Researcher: The target is an ArnR1-like winged helix-turn-helix domain-containing protein from a Candidatus Bathyarchaeota archaeon: MNSLRRQVRSRLSIIRDVLKCVKDEGKAPITRIMYGSRIPYDRLEPLLNELISKNILKRIENNGRKYYIITEKGNKLLNEIERFKNVLEKLGLEI

The starting nanobody, numbered sequentially rather than by an antibody scheme, is: QVQLVESGGGLVQAGGSLRLSCAVSGRTYGIKQLGWFRQAPGKEREFVAGILWSFGITYVADSAKGRFTISRDNAKNSVYLQMDSLKPEDTALYYCAAIALYDDDSPGVFGEFVYWGQGTQVTVSS

Here is the predicted structure of the unmutated complex.
Amino acid sequence: MNSLRRQVRSRLSIIRDVLKCVKDEGKAPITRIMYGSRIPYDRLEPLLNELISKNILKRIENNGRKYYIITEKGNKLLNEIERFKNVLEKLGLEI
Amino acid sequence: QVQLVESGGGLVQAGGSLRLSCAVSGRTYGIKQLGWFRQAPGKEREFVAGILWSFGITYVADSAKGRFTISRDNAKNSVYLQMDSLKPEDTALYYCAAIALYDDDSPGVFGEFVYWGQGTQVTVSS
């Protein structure tokens, strides 16, 4: 069913939405990221771990609660993703 | 300047696989994005897949999604297009292209693919 395509974001868009959410929150618990990015936990947690391993995000703990923050490298990546999406849109691609 | 050299094209049966390579040389420190494009006879050049050079994040066009994978070899300054489940409609001249930005004034077209290889032919027979 080709209409389902609009419900599945590219990996590029998924990463952009996660980073944007974390940046806008300043520091974000996973539940805020799930809501803001519309990504369920079982898909979001592995992605967050990958982004942490690449120093794009950091995880911090306050009072036993885990939060995610965007790094300077993460801000640079978010900017490059926005440029990449702009290039792809100029090429006529639906991101 | 950046130089791009494609290789790995050839003749393959439908359902088969090929791996294209793009060797990248020259002033590679300025590369931001690299992509694969293709052009079949009588058709416009179309984007196939792209990669953020420094971060390794990829995008694959819908016509190739699930069948093609773009990747980078950090040690070799090379980018690959793994093409699986090939179809006759994938027959085309495949180009590697790059967007680069340098600290000195770039020659003017931010956000466009301005560096191109000569292409490698892929022919898929039924």

Modeller: All structures and outcomes here are computed predictions, with no experimental confirmation.

Researcher: What does K32→L/G50→D/F55→Y do to the nanobody?

Modeller: In CDR1, K32 forms a salt bridge with target E80. In CDR2, G50 grazes target F84, and F55 lies against target K73, L77 and E80. The mutant ranks far worse, so the starting design remains the template. No reliable binding pose emerges. Losing the salt bridge or placing a charge beside F84 could be responsible, but the effects cannot be separated.

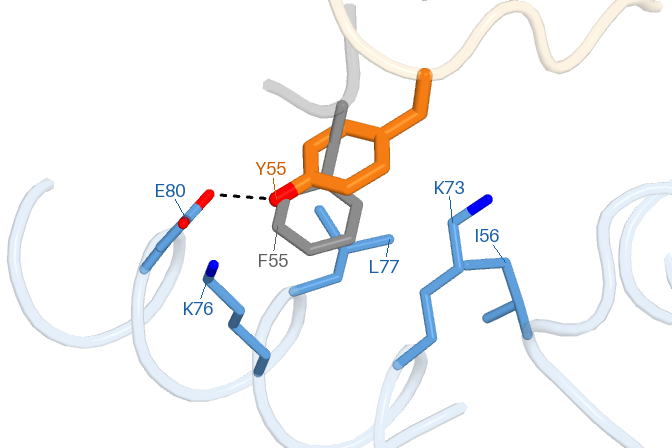
F55→Y near target I56, K73, K76, L77 and E80, with the old side chain gray, the new one orange and target residues blue. These views use one predicted model apiece and draw its polar contacts as dashes; the text goes by what most predictions agree on, which may be fewer bonds.

Researcher: What about I57→V?

Modeller: I57, in CDR2, touches a hydrophobic patch of target L12, I15 and L77. The substitution is predicted to strengthen binding, and this mutant becomes the template. Valine retains only the L12 contact. A smaller branched side chain may fit more comfortably, though the contacts alone do not explain the gain.

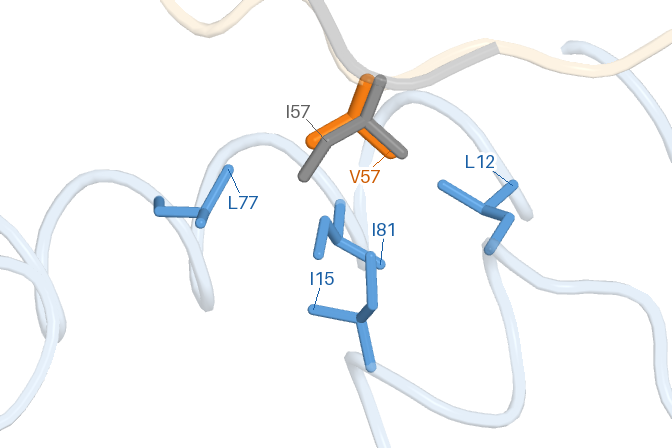
I57→V beside target L12, I15, L77 and I81.

Researcher: How does L101→R/D105→P/G111→R fare in CDR3?

Modeller: L101 and D105 have no consistent contact with the target, and G111 only brushes target V87. This mutant is predicted to bind much more weakly and is dropped. R101 makes a salt bridge with target E80 but also presses against the positively charged target R83. The pose shifts, and the nanobody's framework residues F37 and F47 both lose target L91. That disturbance may outweigh the new salt bridge.

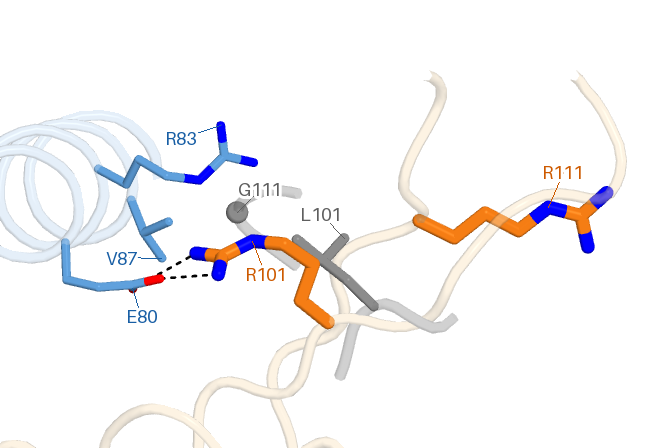
L101→R and G111→R with target E80, R83 and V87.

Researcher: And Q33→N, in CDR1?

Modeller: Q33 rests against target F84. The mutant ranks worse, so the template keeps glutamine. Asparagine still touches F84, and binder I99 now does too, but binder Y59 loses both its F84 contact and its hydrogen bond to the backbone of target E94. The shorter amide may alter the surrounding packing unfavorably in this template.

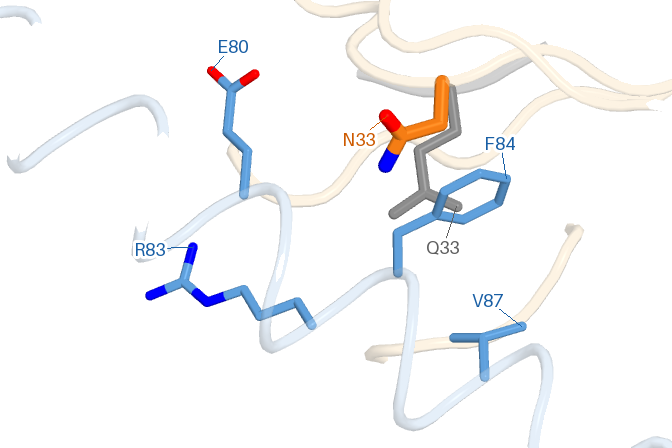
Q33→N among target E80, R83, F84 and V87.

Researcher: What happens with G50→S?

Modeller: G50, having no side chain, makes only marginal contact with target F84. Serine is predicted to be deleterious and is not kept. It lies against F84, while binder L52 loses target I81. Even a small side chain here may crowd the neighboring hydrophobic contacts.

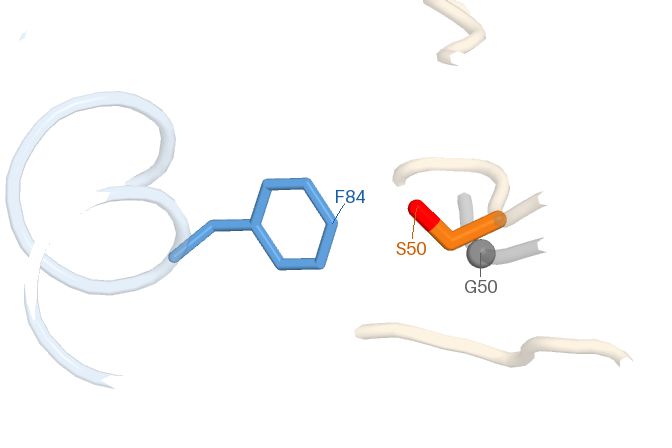
G50→S next to target F84.

Researcher: What comes of L52→H/V57→I/T58→W?

Modeller: Within CDR2, L52 sits against target E80, I81 and F84, V57 touches target L12, and T58 just reaches that same leucine. The combination ranks far worse, leaving the template unchanged. Its placement on the target is uncertain. Restoring I57 undoes an earlier gain, and a polar histidine or bulky tryptophan could add to the cost.

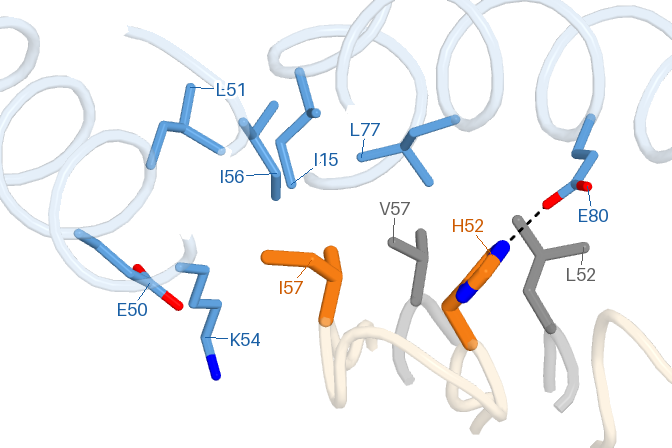
V57→I and L52→H with target I15, E50, L51, K54, I56, L77 and E80.

Researcher: How about G30→S/L52→I/F110→L?

Modeller: G30 in CDR1 has no stable target contact, L52 meets target E80, I81 and F84, and F110 in CDR3 leans on target R83. The mutant is predicted to bind more tightly, and all three substitutions enter the template. I52 and L110 keep their predecessors' partners, and S30 still has none. Binder Q33 gains a hydrogen bond to E80, while binder Y59 loses its F84 contact and its bond to the target E94 backbone. The reshaped hydrophobic side chains may seat better on the helix, but no single substitution can take the credit.

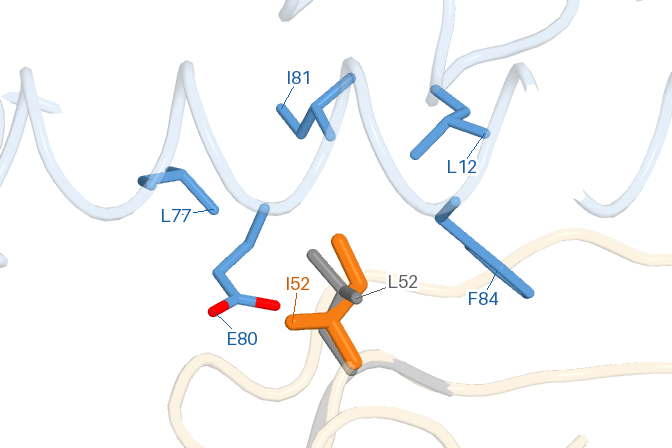
L52→I amid target L12, L77, E80, I81 and F84.

Researcher: What is the prediction for K32→H/F55→M/Y59→L?

Modeller: K32 pairs with target E80, close to the like charge of target R83. F55 spans target I56, K73, K76, L77 and E80, and Y59, also in CDR2, covers target S10, L88 and I95. Together the substitutions are predicted to weaken binding greatly, so the template stands. There is no dependable pose to inspect. Giving up two large aromatic rings and a reliable positive charge plausibly removes too much support.

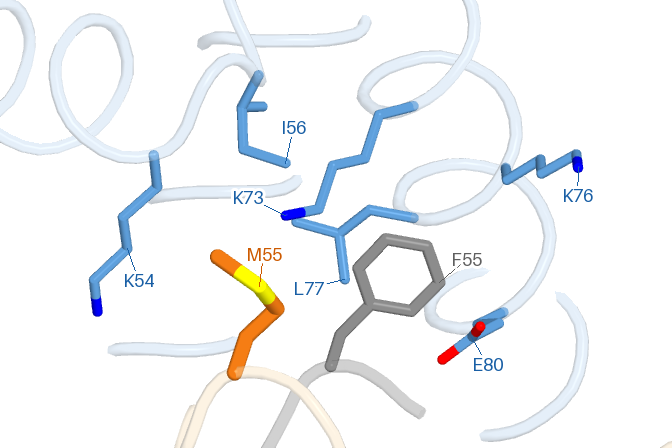
F55→M with target K54, I56, K73, K76, L77 and E80.

Researcher: And Q33→I/F55→L/I99→T?

Modeller: Q33 hydrogen-bonds to target E80 and touches target F84, F55 occupies its patch around target L77, and I99 in CDR3 contacts target V87. This mutant ranks far worse and is set aside. I33 touches target R83 and F84 but cannot make the hydrogen bond, although binder S54 gains one to E80. L55 reaches target K54, I56 and L77, giving up K73, K76 and E80. T99 has no lasting contact, and binder L110 loses R83. Poorer packing along the target helix is a likely cause.

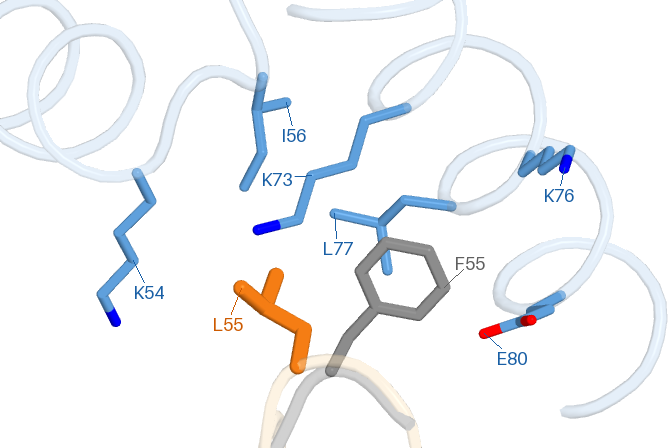
F55→L near target K54, I56, K73, K76, L77 and E80.

Researcher: What does Y59→R do alone?

Modeller: The tyrosine lies against target S10, L88 and I95. Much weaker binding is predicted, and Y59 stays. The mutant cannot be placed reliably. A flexible, charged side chain is probably a poor replacement for a ring on this largely nonpolar surface.

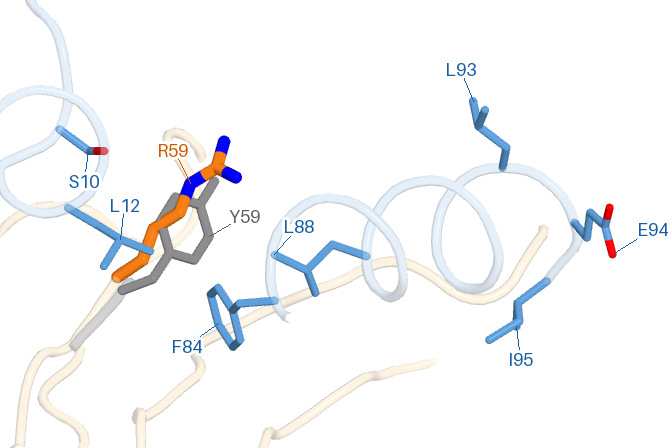
Y59→R with target S10, L12, F84, L88, L93, E94 and I95.

Researcher: How does K32→R compare?

Modeller: K32 makes the salt bridge to target E80, with target R83 nearby. The substitution is predicted to be neutral, so the template retains lysine. Arginine preserves the bridge and adds contact with R83, whose like charge remains close. Either positive side chain seems able to serve E80.

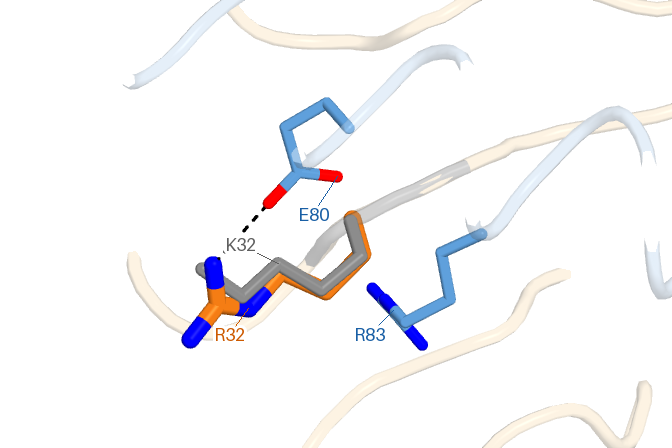
K32→R beside target E80 and R83.

Researcher: What about I52→R/V57→T/G111→D?

Modeller: In this template, I52 touches target E80, I81 and F84, V57 touches target L77, and G111 skims target V87. The mutant ranks far worse and is not carried forward. It has no trustworthy pose. Each substitution brings a charged or polar group near hydrophobic target residues, which may be costly to bury, though their individual shares are unknown.

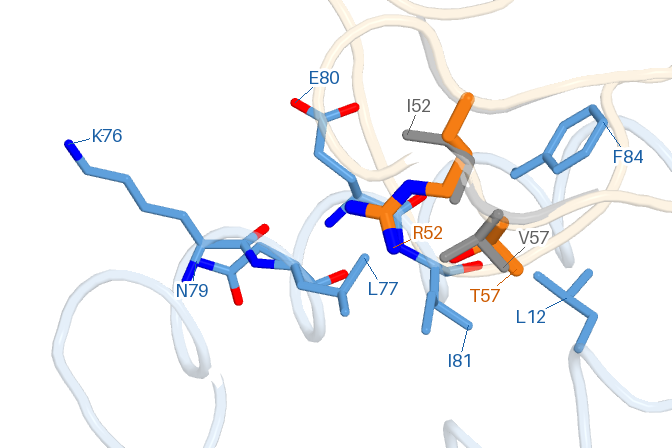
I52→R and V57→T, laid onto the template's pose, with target L12, K76, L77, N79, E80, I81 and F84.

Researcher: And I52→S by itself?

Modeller: It replaces the same isoleucine against target E80, I81 and F84. Serine is predicted to be strongly deleterious, so I52 remains. Again no clear pose forms. Since nothing else changes, the result suggests that this position needs hydrophobic bulk, which a small polar side chain cannot supply.

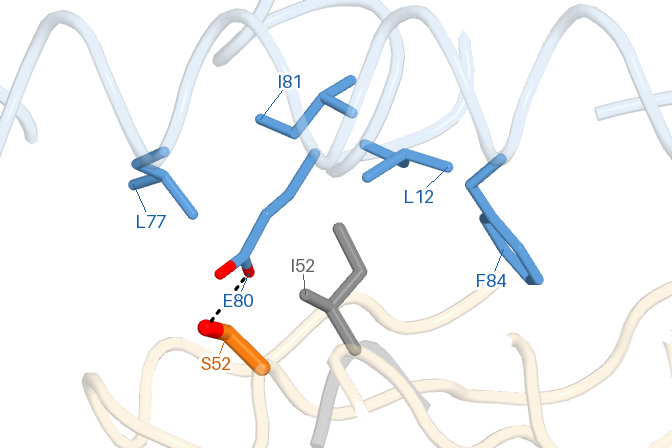
I52→S amid target L12, L77, E80, I81 and F84.

Researcher: What follows from F55→I?

Modeller: The ring of F55 stretches across target I56, K73, K76, L77 and E80. With isoleucine, the nanobody is predicted to bind far more weakly, and the template keeps F55. The new contacts are too uncertain to describe. Hydrophobicity alone appears insufficient: a broad, flat ring may cover the leucine and the lysines' hydrocarbon stems in a way that a branched chain cannot.

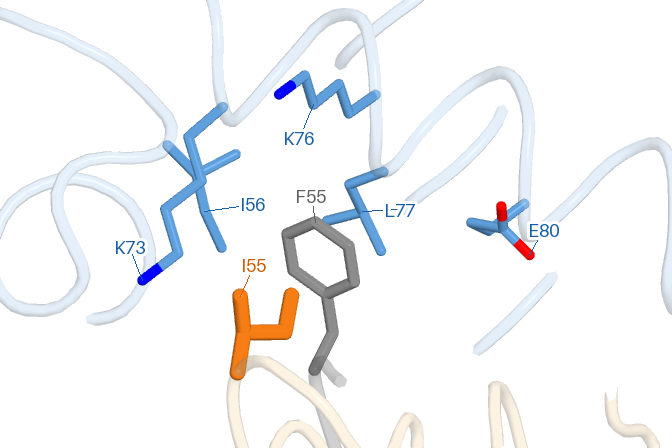
F55→I near target I56, K73, K76, L77 and E80.

Researcher: How does Q33→L fare?

Modeller: Q33 offers a hydrogen bond to target E80 and rests on target F84. The mutant ranks about the same, and the template is unchanged. Leucine gives up the bond and touches target F84 and V87. Binder F47 and Y59 also gain F84, and Y59 recovers its bond to the target E94 backbone. These gains may offset the lost polar contact.

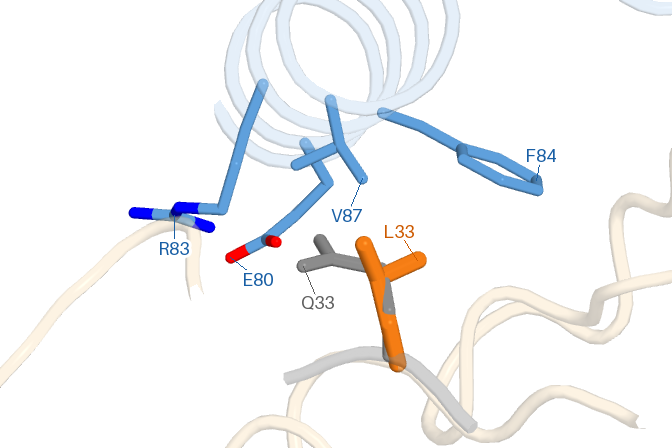
Q33→L among target E80, R83, F84 and V87.

Researcher: And Q33→N on the current template?

Modeller: The glutamine again starts with its bond to target E80 and its contact with target F84. Here asparagine is predicted to be beneficial, and it joins the template. N33 keeps F84 and hydrogen-bonds to target R83 instead. Binder K32 gains contact with R83, and binder V57 with target L12. The same substitution ranks worse without G30→S/L52→I/F110→L, so that background may position the shorter amide to reach R83.

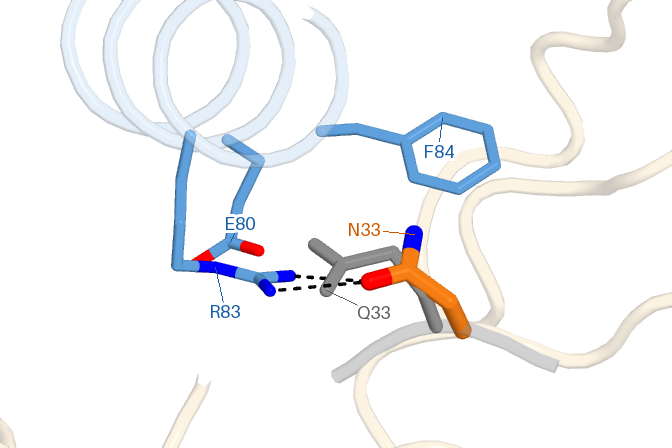
Q33→N beside target E80, R83 and F84.

Researcher: Which design ranks best overall?

Modeller: The one carrying G30→S/Q33→N/L52→I/I57→V/F110→L, which ranks far better than the start and has a confidently predicted interface: QVQLVESGGGLVQAGGSLRLSCAVSGRTYSIKNLGWFRQAPGKEREFVAGIIWSFGVTYVADSAKGRFTISRDNAKNSVYLQMDSLKPEDTALYYCAAIALYDDDSPGVLGEFVYWGQGTQVTVSS

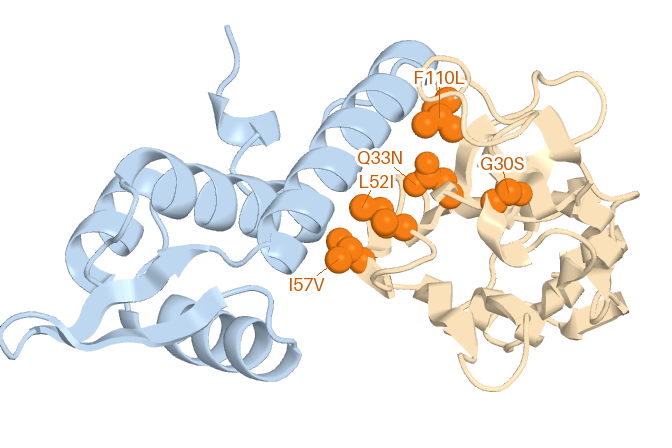
The whole final complex, with the target pale blue, the binder pale orange and side chains that differ from the start as orange spheres.

Researcher: What does this target want from a binder?

Modeller: The predictions favor a largely hydrophobic face with closely fitted CDR2 side chains. That means isoleucine at 52 against target I81 and F84, phenylalanine at 55 across target I56, K73, K76 and L77, a compact valine at 57 against target L12, I15 and L77, and tyrosine at 59 over target S10, L88 and I95. Binder F37 and F47 cover the area around target L91, binder I99 and F113 meet target V87, and binder L110 holds target R83 through packing and a backbone hydrogen bond, although no mutant isolates these positions.

For polar contacts, the predictions favor lysine or arginine at binder position 32 to pair with target E80 and, in the final background, asparagine at 33 to bond with target R83. They disfavor serine at binder positions 50 and 52, isoleucine in place of the ring at 55, and arginine at 59. Combinations that bring charges beside the target's hydrophobic surface also rank poorly, and an added contact is no assurance of a better rank when existing packing is lost.